Side-chain changes in a minibinder for a Priestia isochorismatase family protein

The starting design is a 75-residue minibinder, with two strands followed by three helices, directed at an isochorismatase family protein from Priestia. The calculation gives it no reliable position on that target. Every structure and binding outcome described here is a computed prediction, and none has been measured.

Target sequence: MYKNVKIFRKNKETENHLKENKIEKVVIVGLTTPHYVSTFTRMSDNLGFETYLVSDATAAFAIKGADHAYYPAEQIHTVSLATLDNEFAKVLTTEELIKKLNLTEAIQSY

Starting binder sequence: KILLIFADDDGNYYILEFENPATFILYLYAEILKKKDPEEVKKIIKEIVKELDKNKDDDKADEIIEKAFKKFLNQ

Folding the sequences together gives this model.
């Protein structure tokens, strides 16, 4: 079986791929925690996948709110994770995820 | 099956479907975030996408991604 990396550039293509390939677990990383990370996390859970969100492999930018207050990146990140944890995903660190999914052997081979 | 999904702030999703190296790439991505601010990570992701678009060979995608992250970590 060939190792595959597939690139999907739109939510529709991603959704179709996940449904068509008997995927059970989805691990989400990337940018930004309050925007597309959140969107895809919610979508993955709504489609019925066991969804994991990696806290140390996601990040946010600082945001100026409608109240003109400045919200630091770490605050945006932490609050975004809080809105998703146990509701749409299990939020874990990279190390916790590797242990939970028993992936330690794969890492050692690199 | 386990998939690793990169989300970027342009609305793109990049799915890595591996048997073996997904955990390596996840771990490498987390190491980059610990050392860099999100703007630098965004540049790396865009470089990876550019290289993947240039090389339409899915068989080489893992190598391209791994090389890009290793290059960035050595800065």
């Amino acid at each position: 079986m060939y190792k595959n990396v597939k690139i999907f550039r739109k939510n529709k293509e991603t959704e179709n791929h996940l449904k068509e390939n008997k995927i059970e677990k989805v691990v989400i990383v990337g940018l930004t925690t309050p925007h597309y990370v959140s969107t895809f996390t919610r979508m993955s859970d709504n489609l019925g996948f066991e969804t994991y969100l990696v806290s140390d492999a996601t990040a946010a930018f600082a945001i100026k709110g409608a109240d003109h207050a400045y919200y630091p990146a770490e605050q945006i990140h932490t609050v975004s994770l809080a809105t998703l944890d146990n509701e749409f995903a299990k939020v874990l660190t990279t190390e916790e995820l590797i242990k939970k999914l028993n992936l330690t052997e794969a890492i050692q081979s690199y | 099956k386990i998939l690793l999904i990169f989300a970027d702030d342009d609305g793109n999703y990049y799915i890595l479907e591996f048997e073996n190296p997904a955990t390596f790439i996840l771990y490498l991505y987390a190491e980059i975030l610990k050392k860099k601010d999100p703007e630098e990570v965004k540049k790396i992701i865009k470089e990876i996408v550019k290289e993947l678009d240039k090389n339409k060979d899915d068989d080489k995608a893992d190598e391209i991604i791994e090389k890009a992250f290793k290059k960035f970590l050595n800065q």

Each design is made from the template, the best design so far, which is initially the starting sequence. Changes are always in the binder, and target residues are identified as such.

(1) In the second helix, proline 38 changes to valine and glutamate 39 to serine. With the template unplaced, neither original residue has an assignable partner. Computed binding stays about level, and the template is kept. Removing a rigid ring and a negative charge here still leaves the complex undefined.

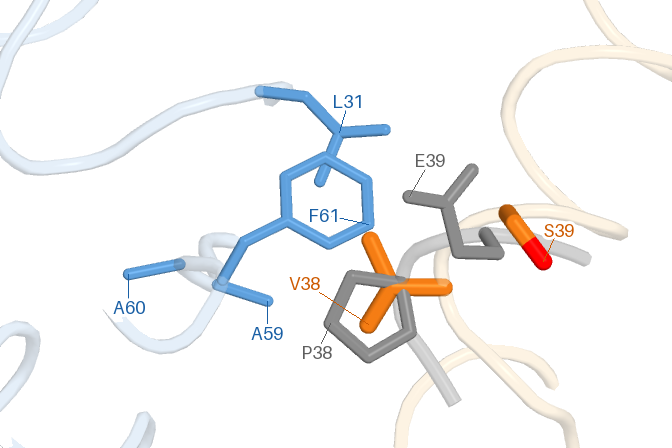
Proline 38 to valine and glutamate 39 to serine, with old side chains gray, new ones orange, and target Leu31, Ala59, Ala60 and Phe61 blue. Throughout, dashed lines are the polar contacts of just the one model drawn; the text counts only contacts that most of the models share.

(2) This design changes aspartate 10 to lysine in the loop between the strands, and glycine 11 to phenylalanine at the start of the second. Neither has known contacts. It scores below the template and remains unplaced. The turn may need glycine's flexibility, although the charge reversal could also matter.

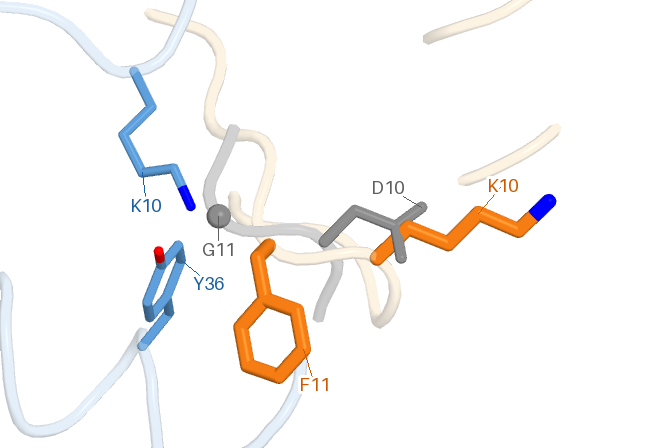
Aspartate 10 to lysine and glycine 11 to phenylalanine, with target Lys10 and Tyr36.

(3) Alanine 7 to histidine and aspartate 8 to tryptophan, in the first strand, accompany alanine 30 to tryptophan in the first helix. The calculation disfavors this set of added rings. No dependable arrangement exists before or after, so contacts cannot say why.

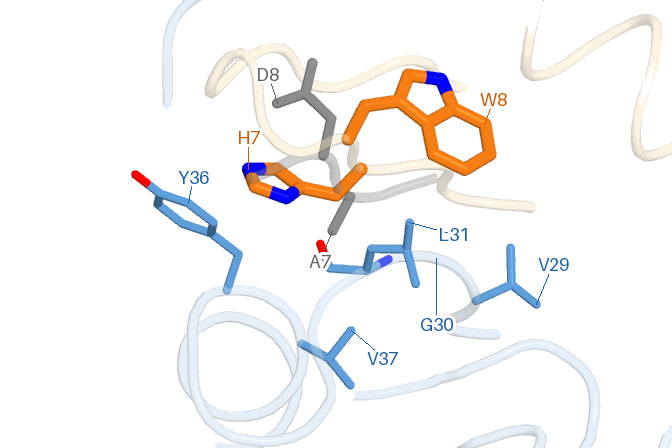
Alanine 7 to histidine and aspartate 8 to tryptophan, with target Val29, Leu31, Tyr36 and Val37.

(4) Isoleucine 5 changes to lysine in the first strand, and proline 38 to leucine in the second helix. Computed binding goes down, and the placement stays uncertain. A charge may be unwelcome in this largely hydrophobic strand, but its effect is not isolated.

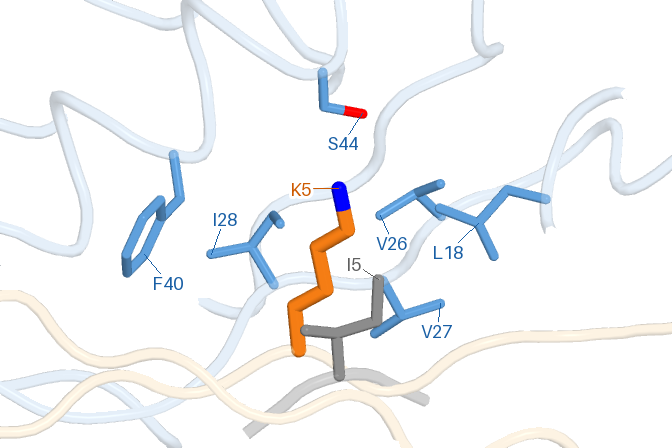
Isoleucine 5 to lysine, with target Leu18, Val26, Ile28 and Phe40.

(5) The changes are isoleucine 15 to asparagine in the second strand, phenylalanine 24 to methionine in the first helix, and valine 49 to lysine in the second helix. The design scores about the same as the template, which stays. Neither has an interface clear enough to interpret.

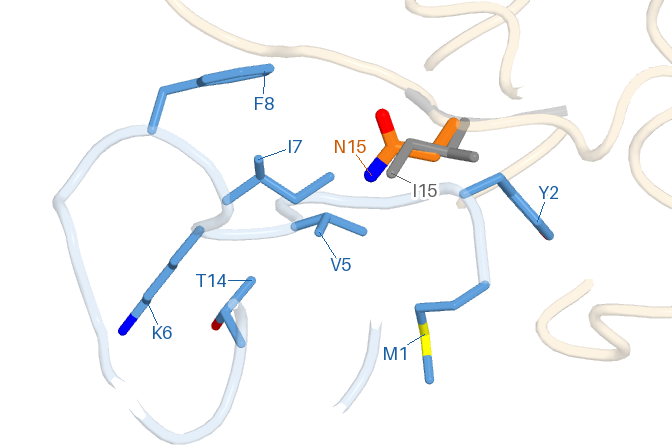
Isoleucine 15 to asparagine, with target Tyr2, Val5, Ile7 and Thr14.

(6) Isoleucine 5 to tryptophan and alanine 30 to tyrosine put large aromatic groups on the first strand and first helix. The pair is predicted to weaken binding, and the binder still has no settled position. Excess bulk is a possible cause, with no contacts to confirm it.

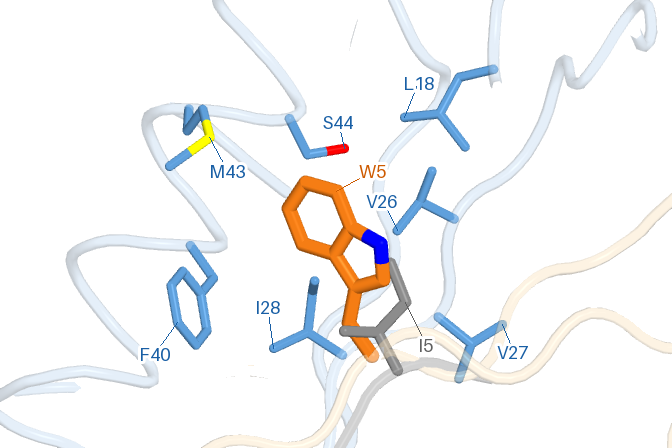
Isoleucine 5 to tryptophan, with target Leu18, Ile28, Phe40 and Met43.

(7) Alanine 7 changes to tyrosine in the first strand, glutamate 17 to threonine in the second, and leucine 33 to tyrosine in the first helix. This design scores below the template. Its placement is also unresolved, so the cause remains open.

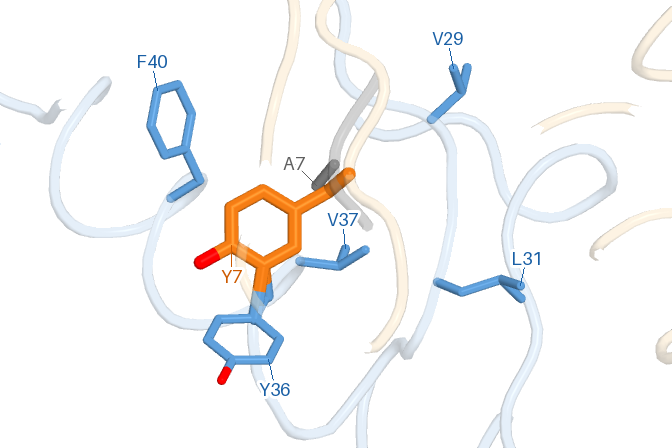
Alanine 7 to tyrosine, with target Leu31, Tyr36, Val37 and Phe40.

(8) Alanine 7 changes to isoleucine in the first strand, glutamate 19 to proline in the loop after the second, and isoleucine 32 to valine in the first helix. Computed binding goes up sharply, and this design becomes the template, carrying all three changes forward. The binder now has a defined position. Its Ile7 forms backbone hydrogen bonds with target Val29 and Leu31 and rests its side chain against target Tyr36, Val37 and Phe40. Pro19 only grazes target Leu103 and Ala106, while Val32 has no lasting contact. An aliphatic group on that hydrophobic patch plausibly anchors the strand pairing, though proline may also help by stiffening the loop, and no change is tested alone.

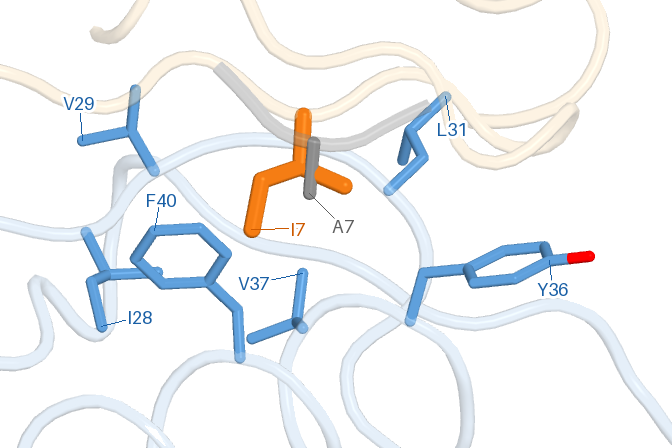
Alanine 7 to isoleucine, with target Val29, Leu31, Tyr36, Val37 and Phe40.

(9) Leucine 3 changes to isoleucine, phenylalanine 6 to glutamine, and leucine 33 to threonine. In the first strand, Leu3 lies against target Ile23 and pairs with the backbone of target Lys25 and Val27, while Phe6 covers target Val29. Helical Leu33 meets target Ala57 and Thr58. The calculation strongly disfavors the design, and its defined position is lost. Polar replacements probably remove useful hydrophobic packing, although altered branching at position 3 may contribute.

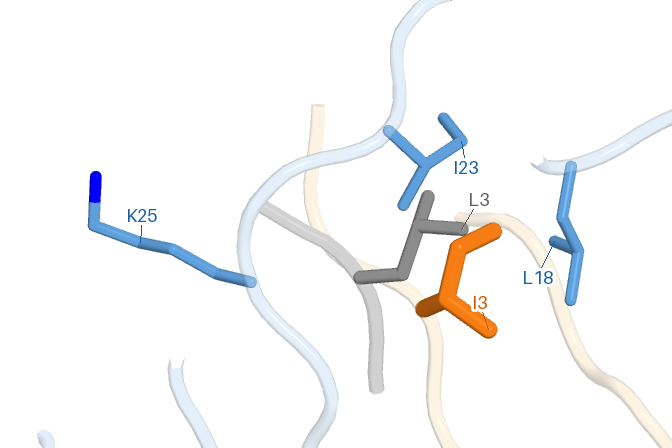
Leucine 3 to isoleucine, with target Leu18, Ile23 and Lys25.

(10) Isoleucine 15 changes to asparagine and alanine 61 to glycine. Ile15, in the second strand, only brushes target Thr14, and Ala61, in the third helix, has no steady partner. The design scores above the template and replaces it, with both changes retained. Asn15 now lies against target Lys3, while Gly61 stays out of the interface. Binder Tyr13 and Tyr14 gain contact with target Ile7 and Asn4, respectively, and Asp9 gains a backbone hydrogen bond to target Leu31, although binder Ile7 loses target Val37. The second strand may fit the target's N-terminal segment better. The same asparagine came with no gain in design 5, so it may help only once the binder is seated, or the accompanying changes may matter.

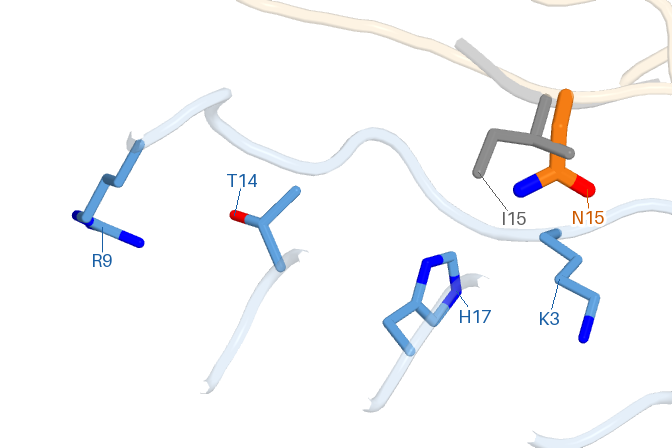
Isoleucine 15 to asparagine, with target Lys3, Arg9, Thr14 and His17.

(11) Asparagine 20 changes to lysine, aspartate 53 to glutamate, and isoleucine 65 to valine. Loop residue Asn20 lightly touches target Ala106, Asp53 in the second helix grazes target Val5, and Ile65 in the third has no regular contact. Computed binding goes down. Lys20 nevertheless meets target Ala106 and hydrogen-bonds to target Ser109, Glu53 reaches target Ile7, and Ile5 gains target Ile28. Tyr13 and Tyr14 lose their newly acquired contacts, suggesting that the additions come at the expense of the second strand's fit.

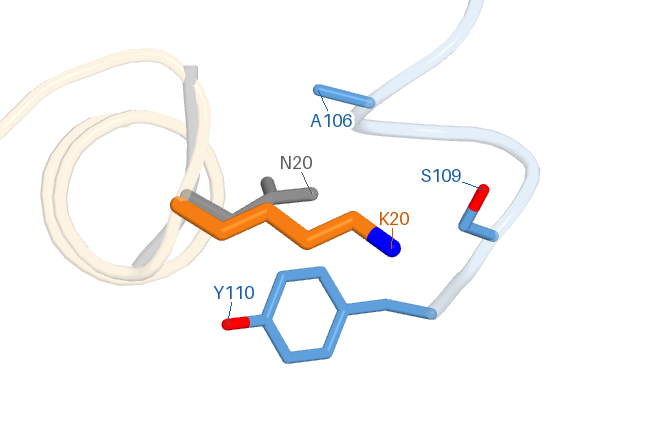
Asparagine 20 to lysine, with target Ala106, Ser109 and Tyr110.

(12) Glycine 11 to alanine is combined with proline 19 to arginine. Gly11 pairs with the backbone of target Phe8, and Pro19 skims target Leu103 and Ala106. The changes are predicted to destabilize the complex greatly, and no reliable placement remains. The turn may require a conformation suited to glycine, or the later loop may depend on proline's rigidity.

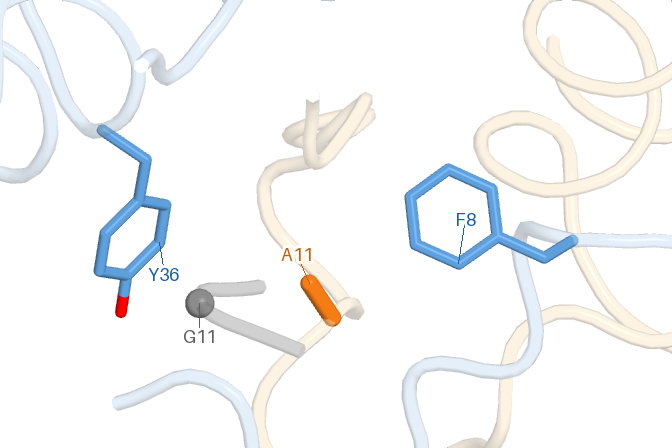
Glycine 11 to alanine, with target Phe8 and Tyr36.

(13) Leucine 16 changes to tyrosine and phenylalanine 24 to isoleucine. Leu16 contacts target Tyr2 from the second strand, and Phe24 contacts target Tyr110 from the first helix. The result scores below the template. Tyr16 meets target Lys3 instead, while Ile24 keeps its partner. Binder Tyr27 and Tyr29 lose target Ile98 and Val29, respectively, so the first helix may sit less snugly.

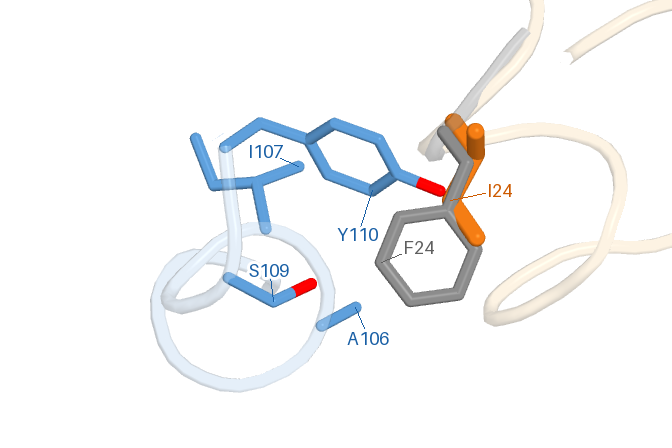
Phenylalanine 24 to isoleucine, with target Ala106, Ile107 and Tyr110.

(14) Isoleucine 2 changes to lysine and leucine 16 to isoleucine. Ile2, in the first strand, rests on target Lys25 and Leu101, and Leu16 on target Tyr2. Computed binding drops steeply. Lys2 keeps both neighbors, but Ile16 moves to target Val5, the second strand rearranges its contacts, and Lys1 loses its backbone bond to target Lys22. A positive charge beside target Lys25 may be costly, as may leaving target Tyr2, which both replacements of Leu16 do.

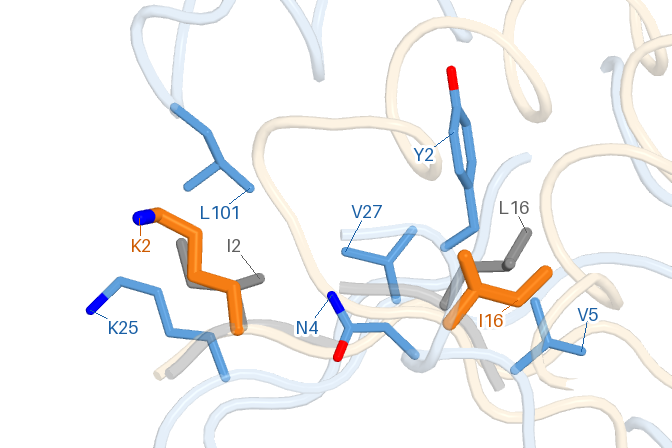
Isoleucine 2 to lysine and leucine 16 to isoleucine, with target Tyr2, Val5, Lys25 and Leu101.

(15) Isoleucine 7 changes to leucine and aspartate 59 to serine. Binder Ile7 sits against target Tyr36 and Phe40, while loop residue Asp59 just reaches target Tyr2. Computed binding is essentially unchanged, and the template stays. Leu7 preserves that packing and the backbone bonds and adds target Val37, whereas Ser59 has no persistent contact. The patch appears to accept either aliphatic shape. The backbone bond from Asp9 to target Leu31 lapses without evident net cost, as do the contacts of Tyr14 with target Asn4 and Tyr29 with target Val29.

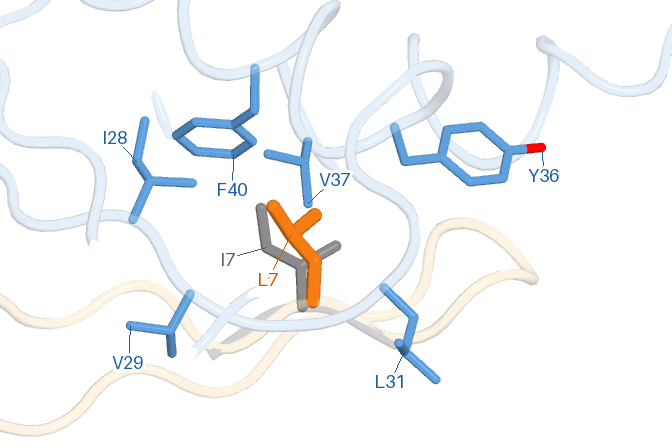
Isoleucine 7 to leucine, with target Val29, Leu31, Tyr36, Val37 and Phe40.

(16) Lysine 1 and isoleucine 2 both change to leucine. Lys1 touches target Ile23 and makes backbone hydrogen bonds with target Lys22, Glu24 and Lys25, while Ile2 meets target Lys25 and Leu101. The design scores far below the template. Both leucines keep the local packing, but the bond to target Lys22 disappears, and binder Tyr13, Tyr14 and Tyr27 lose contacts. A disturbance at the strand's tip may spread across the interface.

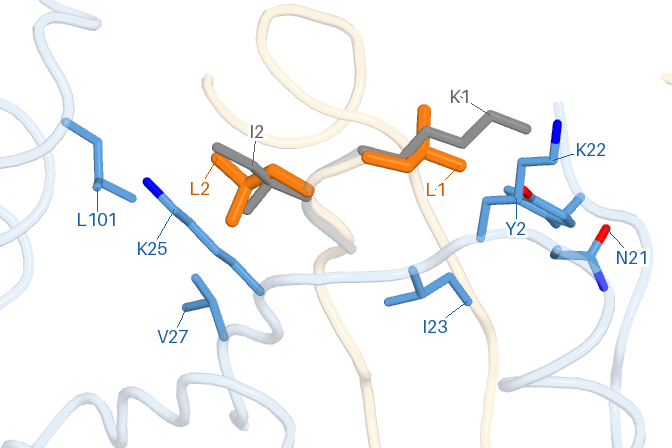
Lysine 1 to leucine and isoleucine 2 to leucine, with target Lys22, Ile23, Lys25 and Leu101.

(17) Lysine 1 changes to glutamine, aspartate 9 to alanine, and alanine 22 to isoleucine. Lys1 holds the target backbone as above, Asp9 both touches and hydrogen-bonds to target Leu31, and Ala22 in the first helix has no stable partner. The set is predicted to weaken binding greatly. The binder shifts, Gln1 loses the bond to target Lys22, Ala9 loses that to target Leu31, and Phe18 leaves target Val27, among other rearrangements. The parallel with design 16 suggests that lysine helps position the strand's tip, though neither design isolates it.

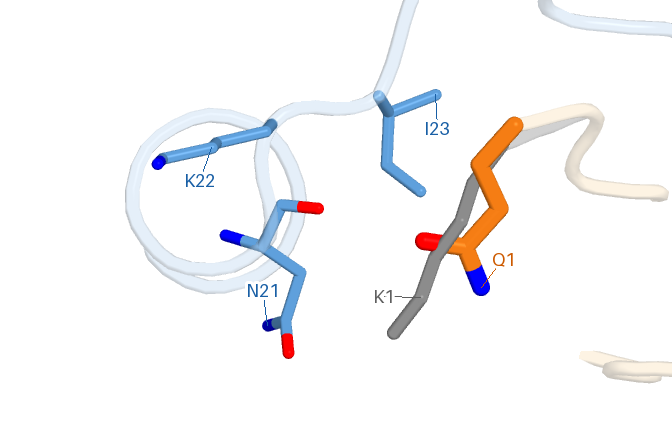
Lysine 1 to glutamine, with target Asn21, Lys22 and Ile23.

(18) Within the first strand, leucine 4 changes to tryptophan and phenylalanine 6 to glutamate. Both original residues cover target Val29, and Leu4 also meets target Val27. The calculation heavily disfavors the pair and can no longer place the binder. Crowding by tryptophan or a charge against these valines could disrupt the pairing, the latter echoing the polar replacement of Phe6 in design 9.

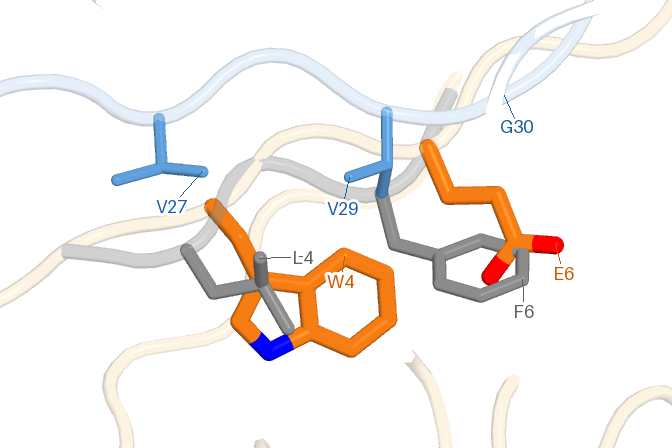
Leucine 4 to tryptophan and phenylalanine 6 to glutamate, with target Val27, Val29 and Gly30.

(19) Aspartate 8 changes to arginine and lysine 42 to leucine. Asp8 makes marginal contact with target Leu31 and Tyr36 from the end of the first strand, and Lys42 leans on target Phe61 from the second helix. Computed binding goes down markedly, and the complex becomes undefined. Aspartate may support the adjacent turn, or lysine's long chain may suit target Phe61, but these modest contacts do not explain so large a loss.

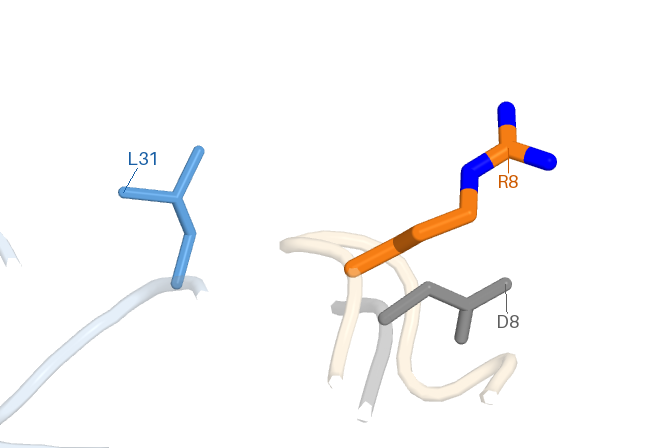
Aspartate 8 to arginine, with target Leu31.

The best design overall is design 10, whose computed binding is far above that of the start and whose interface is predicted with confidence. It carries alanine 7 to isoleucine, isoleucine 15 to asparagine, glutamate 19 to proline, isoleucine 32 to valine, and alanine 61 to glycine.

Final binder sequence: KILLIFIDDDGNYYNLEFPNPATFILYLYAEVLKKKDPEEVKKIIKEIVKELDKNKDDDKGDEIIEKAFKKFLNQ

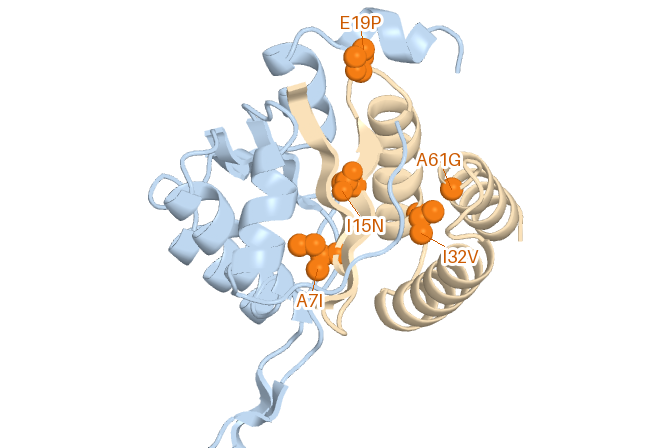
The final complex, with the target pale blue, the binder pale orange, and side chains that differ from the start as orange spheres.

The predictions favor a binder whose first strand pairs with the target backbone from Lys22 to Leu31. That strand does best with lysine at position 1, followed by hydrophobic Ile2, Leu3, Leu4, Ile5 and Phe6, and with isoleucine or leucine at position 7 against target Tyr36 and Phe40. The second strand follows the target's N-terminal segment through flexible Gly11, aromatic Tyr13 and Tyr14, polar Asn15 and aliphatic Leu16, with Pro19 in the following loop. The helices add largely nonpolar packing: Phe24 on target Tyr110, Tyr27 on target Thr94 and Ile98, Leu33 on target Ala57 to Ala59, and Pro38 and the long chain of Lys42 on target Phe61.

The calculation disfavors designs that put charged, polar or oversized groups into the first strand's hydrophobic stretch, or that replace Lys1, Asp8, Gly11 or Leu16. Because the changes come in groups, these preferences for single positions remain inferences. Overall, the predictions favor preserving the fit of both strands over adding contacts at the edge of the interface.